Redesigning a three-helix minibinder against the chaperone NapD

The target is NapD, a small chaperone from Aliamphritea that, in bacteria, helps mature the periplasmic nitrate reductase by binding its signal peptide. The chain modelled here may be a single domain of it. Every structure and every shift in binding described below is computed, not measured in a laboratory.

Target sequence: MNAQQDDSYHDDKDLHIASLVVMSHPDHLQQVQETIFSIPGTEIPNSTPEGKLVVVLEADDQAQLLDRIDHIQGADHILSASLVYHHIA

The site lies mostly on β-strands. Its greasy part includes the target's Val21, Met23, Val54, Val56, Leu79, Val84 and Tyr85. Around these sit polar residues such as Ser19, Asn46, Ser47, Thr48 and Ser82, along with the positively charged Lys52, while Pro45 and Glu50 come from loops. A binder therefore needs oily side chains in the right places and polar partners near the rest.

The starting design is a 66-residue minibinder that meets this surface with its first and third helices.

Starting sequence: SPARAFARELYHASQEELEEIRADFDRTVAELEAAGDEEGARGNRQLRANTEIFMENLRKFRAAQQ

Structure prediction before any mutation:
Amino acid sequence: MNAQQDDSYHDDKDLHIASLVVMSHPDHLQQVQETIFSIPGTEIPNSTPEGKLVVVLEADDQAQLLDRIDHIQGADHILSASLVYHHIA
Amino acid sequence: SPARAFARELYHASQEELEEIRADFDRTVAELEAAGDEEGARGNRQLRANTEIFMENLRKFRAAQQ
Repeated sequence: MNAQQDDSYHDDKDLHIASLVVMSHPDHLQQVQETIFSIPGTEIPNSTPEGKLVVVLEADDQAQLLDRIDHIQGADHILSASLVYHHIA
Repeated sequence: SPARAFARELYHASQEELEEIRADFDRTVAELEAAGDEEGARGNRQLRANTEIFMENLRKFRAAQQ
């Protein structure tokens, strides 16, 4: 399932939830947001004009989650993506 | 959600607040180890490590803006 989901209504089994703080080049913030939105299971609850973003990810297993994190970490104009929280629900 | 809340906490934190968050994890780990809760201690050690990596990336980000 590729849609973003509300945390108040989710399956407690096998759901991997992670959050990242992303630092990006501010001149390319819109492109960075579009790249992140293209990744299934993502949402961006916060961003600043200086290029700092909070990203929340959901995935069905650890391998899928790590692939999505790696996609963000390697994207154009992203300077860093720090995994700050990981939970298996 | 805890994931969103913690990410927002780090996202908003000053350097001083980040150092205190790190110290709080150290205290929590010690308490959980004393209680025999190794799973809880491991989780908090991971959160502490994640915070350290974030602080390093934040430092690099700030340096790159000069």

On helix 1, the binder's Phe6 and Leu10 pack on the target's Val84, Phe6 also reaches Tyr85, and Tyr11 covers the stretch from Asn46 to Val54. On helix 3, Leu47 meets Tyr85, Phe54 sits over Val21, Met23 and Ser82, and Phe61 rests on Met23 and Leu79.

The first variant carries one change on helix 3, threonine 51 to valine. Computed binding goes up, and valine 51 joins the parent sequence. Neither side chain has a steady contact with the target, so the interface does not explain the gain. Valine is the oilier of the two, and the benefit may arise within the binder itself.

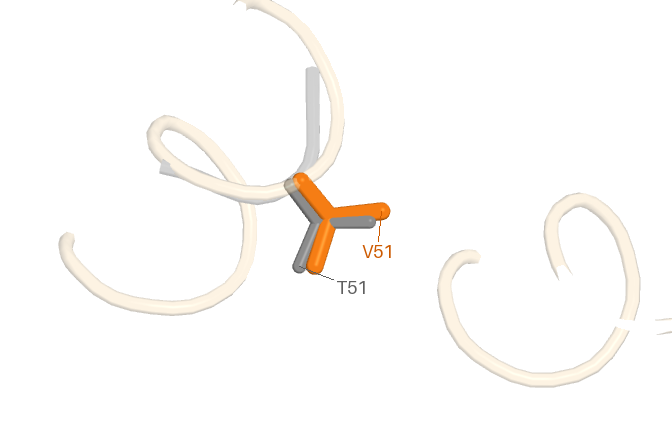
Close-up of threonine 51 to valine, with the old side chain gray and the new one orange; no target residue (blue in these views) is close enough to be drawn. Here and below, any dashes link polar atoms that lie close in one sampled model; the text goes by what most predictions agree on, which may be fewer bonds.

Next comes phenylalanine 6 to leucine, on helix 1. The change is predicted to be strongly deleterious, and the parent sequence stands. Phe6 packs on the target's Val84 and Tyr85. With leucine the model finds no placement it can trust, so new contacts cannot be read. Leucine is still oily but smaller and not aromatic, which probably leaves this patch poorly filled.

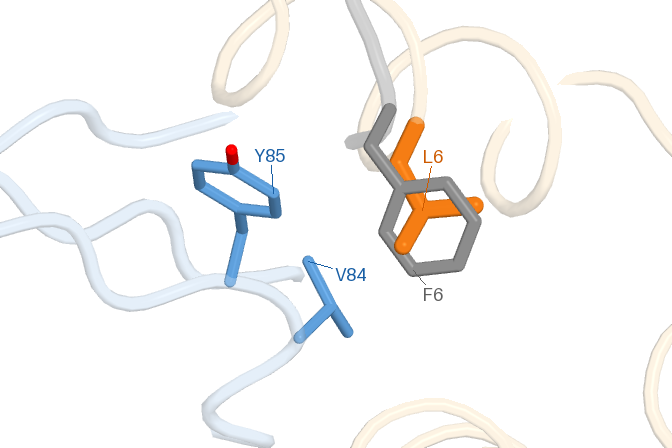
Close-up of phenylalanine 6 to leucine, beside the target's Val84 and Tyr85.

A variant with four changes follows: arginine 4 to threonine, alanine 7 to tryptophan and tyrosine 11 to leucine on helix 1, and phenylalanine 54 to tryptophan on helix 3. It ranks far worse than the parent sequence and is dropped. In the parent, Arg4 forms a salt bridge with the target's Glu43, Ala7 lies lightly against the strands, Tyr11 spans Asn46 to Val54, and Phe54 covers Val21 and Met23. The variant has no dependable pose, and the four changes cannot be told apart. One plausible problem is the bulk of tryptophan where the small Ala7 sits close to the target.

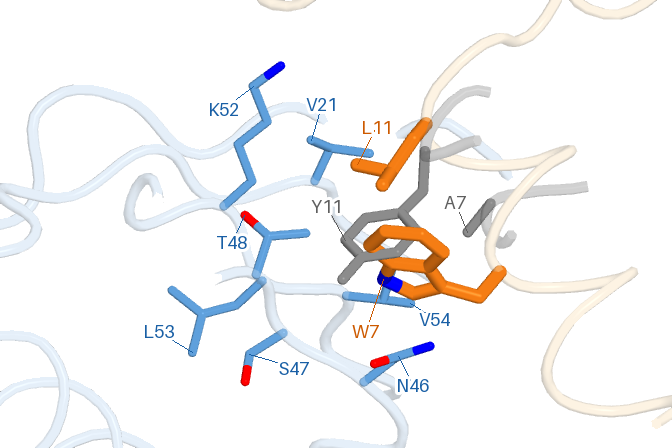
Close-up of tyrosine 11 to leucine and alanine 7 to tryptophan, near the target's Val21, Asn46, Lys52 and Val54.

Leucine 47 to asparagine, on helix 3, is tried alone. It is predicted to be severely damaging, so leucine stays. Leu47 packs on the target's Tyr85, and the model cannot place the asparagine variant with confidence. The likely reason is polarity: asparagine offers an amide where an oily side chain had met an aromatic ring.

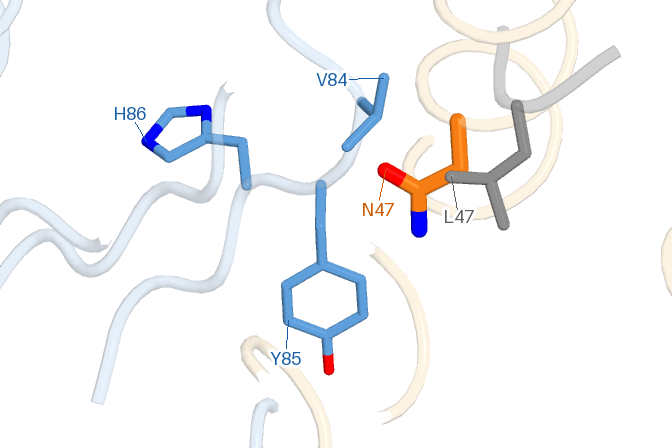
Close-up of leucine 47 to asparagine, with the target's Val84, Tyr85 and His86.

Another single change on helix 3 is phenylalanine 54 to histidine. It is predicted to be advantageous, and histidine 54 enters the parent sequence. On paper the contacts shrink: Phe54 packed on the target's Val21, Met23 and Ser82, while His54 keeps only Val21, and the neighbouring Asn57 loses its hydrogen bond to Ser82. Elsewhere, Phe61 gains packing on Glu50 and Gly51, and Pro2 on His87. These shifts may compensate, but the contacts alone do not settle why histidine does better.

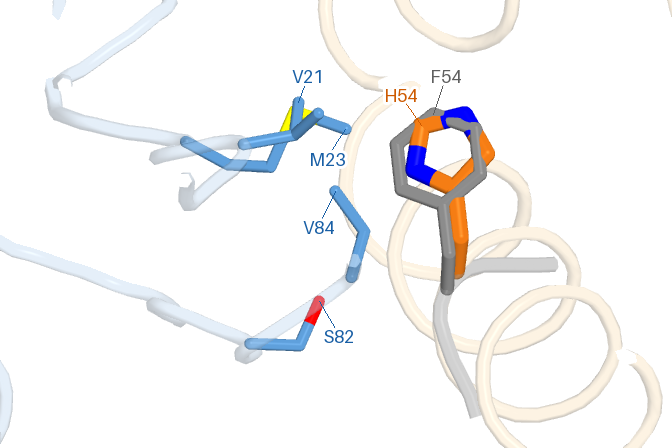
Close-up of phenylalanine 54 to histidine, near the target's Val21, Met23, Ser82 and Val84.

Four changes come together in the next variant: alanine 3 to isoleucine, arginine 8 to tyrosine and histidine 12 to aspartate on helix 1, and leucine 47 to isoleucine on helix 3. Computed binding goes down sharply, and none is kept. Ile3 actually gains packing on the target's Ile17, Ser19 and Val56. Against that, Tyr8 lacks the hydrogen bond Arg8 made to Asn46, Ile47 touches Tyr85 only lightly, and Asn50 no longer bonds to the backbone of Val84. The extra oily contact at position 3 evidently does not make up for the whole, though no single change can be blamed.

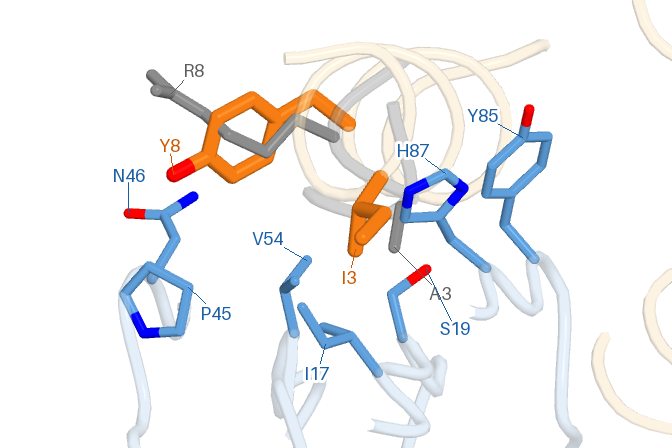
Close-up of alanine 3 to isoleucine and arginine 8 to tyrosine, near the target's Ile17, Asn46, Val54 and Tyr85.

Phenylalanine 61 to methionine, near the end of helix 3, is made by itself. It is predicted to be very harmful, and the parent sequence is unchanged. Phe61 packs on the target's Met23, Glu50, Gly51 and Leu79. The methionine variant gets no reliable pose. Both side chains are oily, so greasiness alone seems not to be enough here; the broad, flat aromatic ring probably matters.

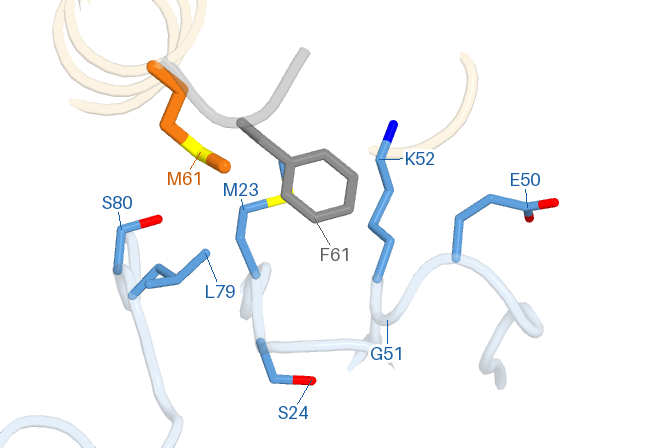
Close-up of phenylalanine 61 to methionine, around the target's Met23, Glu50, Gly51 and Leu79.

The following variant combines alanine 7 to lysine and arginine 8 to histidine on helix 1 with asparagine 50 to methionine and histidine 54 to tyrosine on helix 3. Together they are predicted to be highly deleterious, and all four are discarded. In the parent, Ala7 sits lightly against the strands, Arg8 bonds to the target's Asn46, Asn50 bonds to the backbone of Val84, and His54 packs on Val21. Methionine cannot replace the hydrogen bond of Asn50, which may contribute, but with no trustworthy pose the share of each change stays unknown.

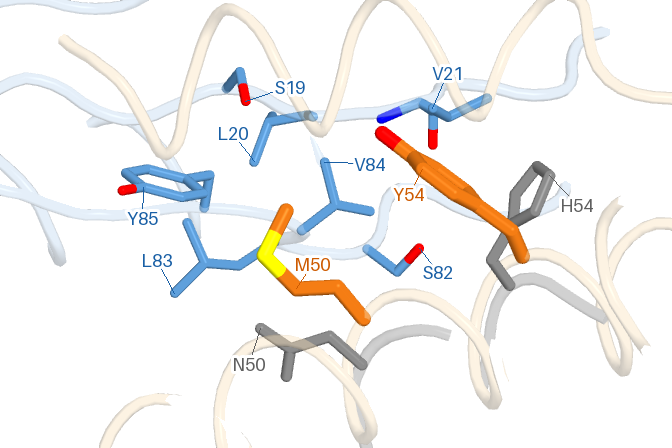
Close-up of histidine 54 to tyrosine and asparagine 50 to methionine, the variant laid onto the earlier design's pose, near the target's Val21, Ser82, Val84 and Tyr85.

Now arginine 8 to glutamate and tyrosine 11 to phenylalanine on helix 1 are joined by glycine 43 to histidine and arginine 62 to glutamate on helix 3. This variant ranks better, and all four changes pass into the parent sequence. Glu8 keeps the hydrogen bond to the target's Asn46 but not the packing on Asn46 and Val54. Phe11 holds the same packing from Asn46 to Val54, and its backbone still bonds to Lys52; only the side chain's bond to the backbone of Ser47 is gone. His43 brushes Tyr85 and His86, residue 62 touches nothing steadily, and Arg4 loses its salt bridge with Glu43. The gain belongs to the set, since no change was tested alone.

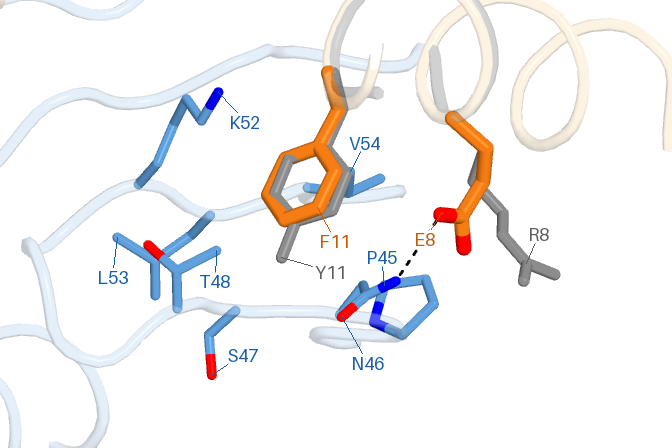
Close-up of tyrosine 11 to phenylalanine and arginine 8 to glutamate, near the target's Asn46, Lys52, Leu53 and Val54.

Another set of four pairs alanine 3 to tryptophan and leucine 10 to tryptophan on helix 1 with histidine 43 to threonine and asparagine 50 to tyrosine on helix 3. Computed binding falls a long way, and the parent sequence holds. Trp3 adds packing on the target's His87, and Trp10 still meets Val84. Yet Pro2 loses Tyr85, Phe6 loses Val84, and Tyr50 packs on Leu83 and Val84 without the hydrogen bond of Asn50. Three large aromatic side chains may crowd out their neighbours, though the changes cannot be separated.

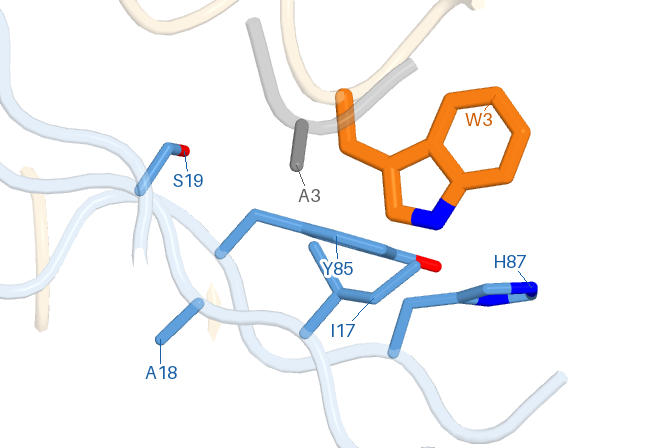
Close-up of alanine 3 to tryptophan, near the target's Ile17, Ser19, Tyr85 and His87.

Histidine 54 to asparagine is a single change on helix 3. It is predicted to be neutral, so the parent sequence keeps histidine. Asn54 touches the target's Val21, Ser82 and Val84 only lightly, where His54 packed on Val21, while Asn57 regains its hydrogen bond to Ser82. Both residues are polar and modest in size, which seems to be acceptable here.

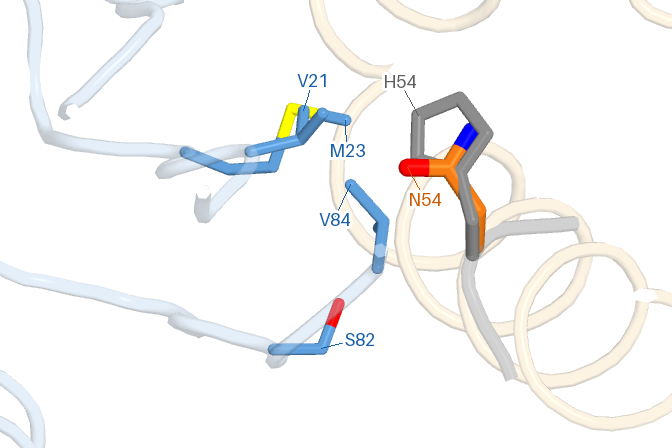
Close-up of histidine 54 to asparagine, near the target's Val21, Met23, Ser82 and Val84.

Leucine 10 to lysine puts a charge in the middle of helix 1. The change is predicted to be profoundly damaging and goes no further. Lys10 still packs on the target's Val84, but Phe6 loses that residue, Leu47 loses Tyr85, and Asn50 loses its bond to the backbone of Val84. A positive charge is likely a poor match for this oily patch.

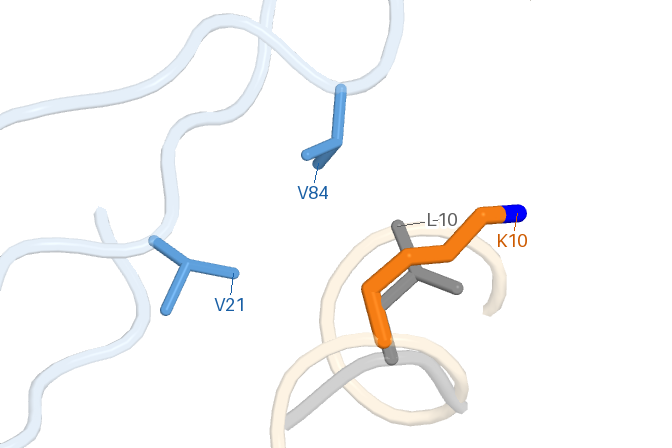
Close-up of leucine 10 to lysine, near the target's Val21 and Val84.

Arginine 4 to glycine, phenylalanine 6 to valine and phenylalanine 11 to lysine, all on helix 1, are combined with isoleucine 53 to leucine on helix 3. The variant ranks far worse, leaving the parent sequence as it was. Gly4 barely reaches the target, Val6 keeps Tyr85 but loses Val84, and Leu53 grazes Ser82 just as Ile53 did. Lys11 gains a hydrogen bond to Asn46 but gives up packing on Ser47 and Thr48 and the backbone bond to Lys52. Setting one lysine beside another probably does not help, but the loss is shared among the changes.

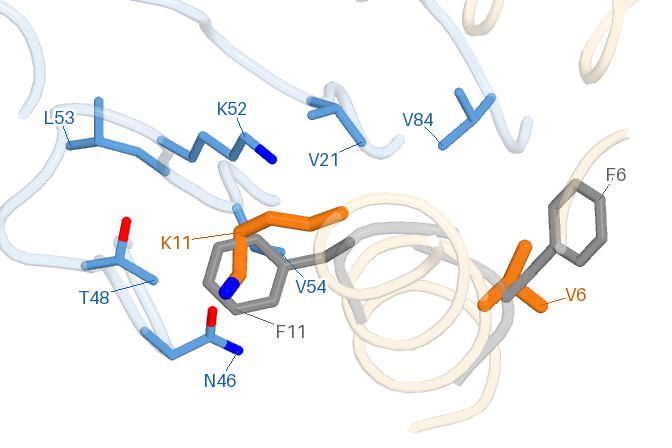
Close-up of phenylalanine 11 to lysine and phenylalanine 6 to valine, near the target's Asn46, Lys52, Val54 and Val84.

Alanine 3 to methionine is tested alone on helix 1. Computed binding goes down, and alanine remains. Met3 keeps the backbone hydrogen bond to the target's Ser19 and adds packing on Ile17 and His87, yet Pro2 loses its contact with Tyr85. The larger side chain perhaps costs more through its neighbour than it earns.

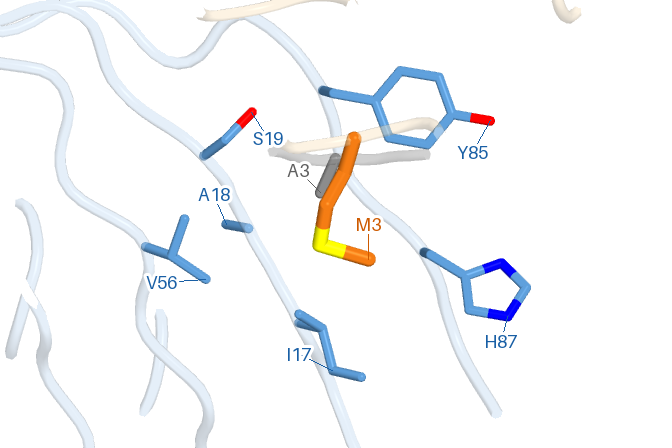
Close-up of alanine 3 to methionine, near the target's Ile17, Ser19, Tyr85 and His87.

Phenylalanine 11 to leucine is another single change on helix 1. It is predicted to be tolerated, with no gain, so phenylalanine stays. Leu11 still packs on the target's Asn46, Thr48, Lys52, Leu53 and Val54, though it loses Ser47 and the backbone bond to Lys52. An oily side chain appears to be enough here, aromatic or not.

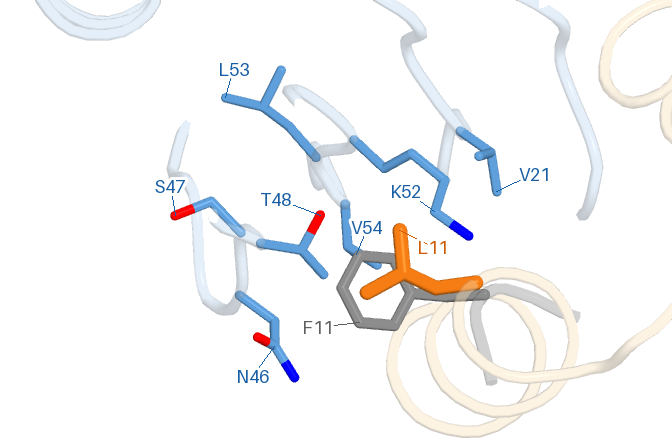
Close-up of phenylalanine 11 to leucine, near the target's Asn46, Thr48, Lys52 and Val54.

Isoleucine 53 to methionine, on helix 3, is predicted to be harmless but no improvement, and the parent sequence is retained. Both side chains only graze the target's Ser82, and both are oily, so little changes at the interface.

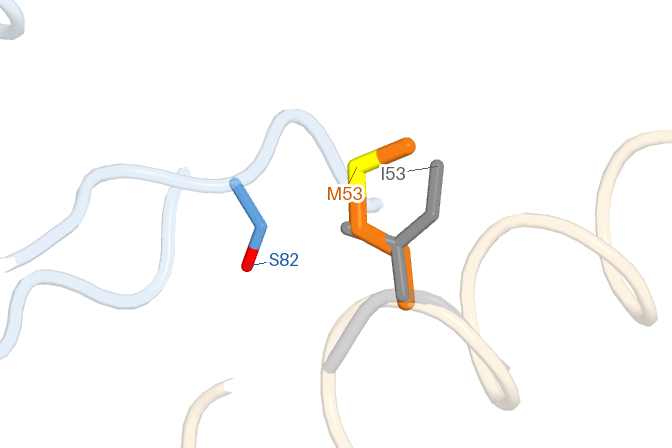
Close-up of isoleucine 53 to methionine, near the target's Ser82.

Proline 2 to glutamate and alanine 3 to lysine on helix 1 are made with leucine 47 to phenylalanine and leucine 58 to phenylalanine on helix 3. The variant ranks worse, and the parent sequence is kept. Lys3 forms salt bridges with the target's Glu43 and Glu58, Phe47 still packs on Tyr85, and Phe58 still packs on Met23. But Glu2 only skims Tyr85, Phe6 loses that ring, and Asn50 loses its bond to the backbone of Val84. New charge pairs at the rim evidently do not rescue the set, and the contacts do not say which change hurts most.

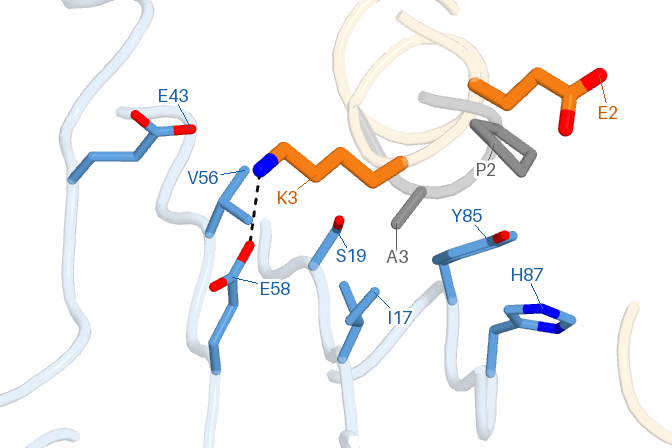
Close-up of alanine 3 to lysine and proline 2 to glutamate, near the target's Glu43, Val56, Glu58 and Tyr85.

Arginine 4 to lysine, on helix 1, is made alone. It is predicted to make no real difference, and arginine stays. Lys4 packs on the target's Pro45 and Val56 just as Arg4 does. Both side chains are long and positively charged, which fits the even result.

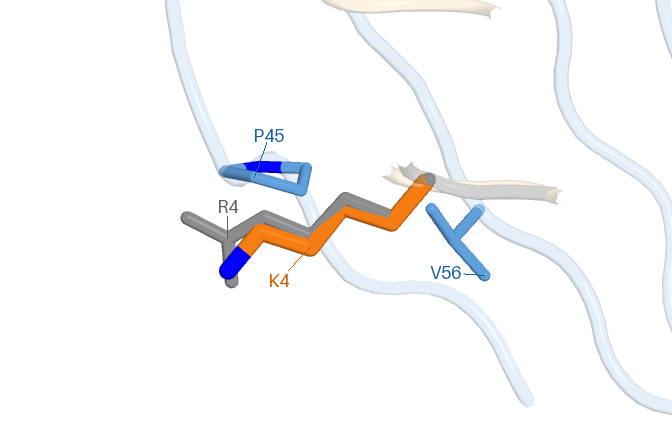
Close-up of arginine 4 to lysine, near the target's Pro45 and Val56.

The best design overall is thus the parent sequence that took in glutamate 8, phenylalanine 11, histidine 43 and glutamate 62, on top of valine 51 and histidine 54. It is predicted to bind far better than the starting design, with a confidently modelled interface.

Final sequence: SPARAFAEELFHASQEELEEIRADFDRTVAELEAAGDEEGARHNRQLRANVEIHMENLRKFEAAQQ

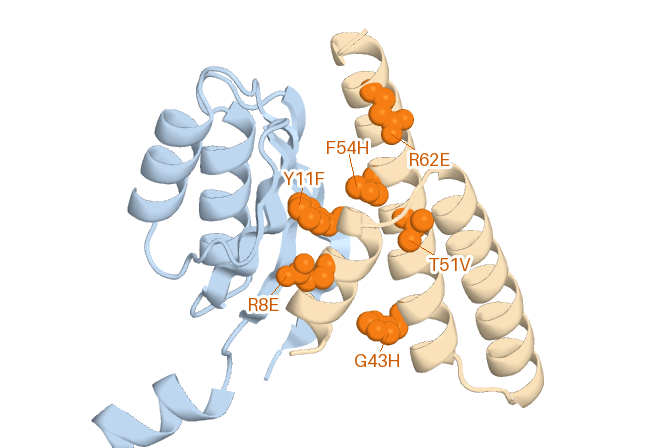
The whole final complex, with the target pale blue, the binder pale orange, and the side chains that differ from the start shown as orange spheres.

What the predictions favor on this target is an oily core with little room for substitution. Phenylalanine at binder positions 6 and 61 looks hard to replace: leucine at 6 and methionine at 61 each fail alone, so an aromatic ring is the safer choice at both. Leucine suits position 47, against the target's Tyr85, and position 10, against Val84; asparagine at the first and lysine at the second are each strongly unfavorable. Position 11, over the Asn46 to Val54 stretch, accepts phenylalanine or leucine, while lysine there appears only in a failed set.

Around that core, smaller or polar side chains have their place. Position 3 is best left as alanine: methionine alone is worse, and isoleucine, tryptophan and lysine all sit in losing sets, even where they add contacts. Position 54 favors histidine, with asparagine equally acceptable, over the original phenylalanine. Asparagine 50, bonded to the backbone of Val84, is worth keeping, although its replacements were only tried in company. Glutamate at position 8 can hold Asn46, but its own benefit is unproven. Position 4 takes arginine or lysine alike.

The main things to avoid are polar or charged side chains placed against Val84 and Tyr85, and added bulk that looks productive by itself but displaces neighbouring contacts. More contact is not the same as better predicted binding here: the change to histidine 54 improves the ranking while trimming its own contacts, and that to valine 51 does so without touching the target at all.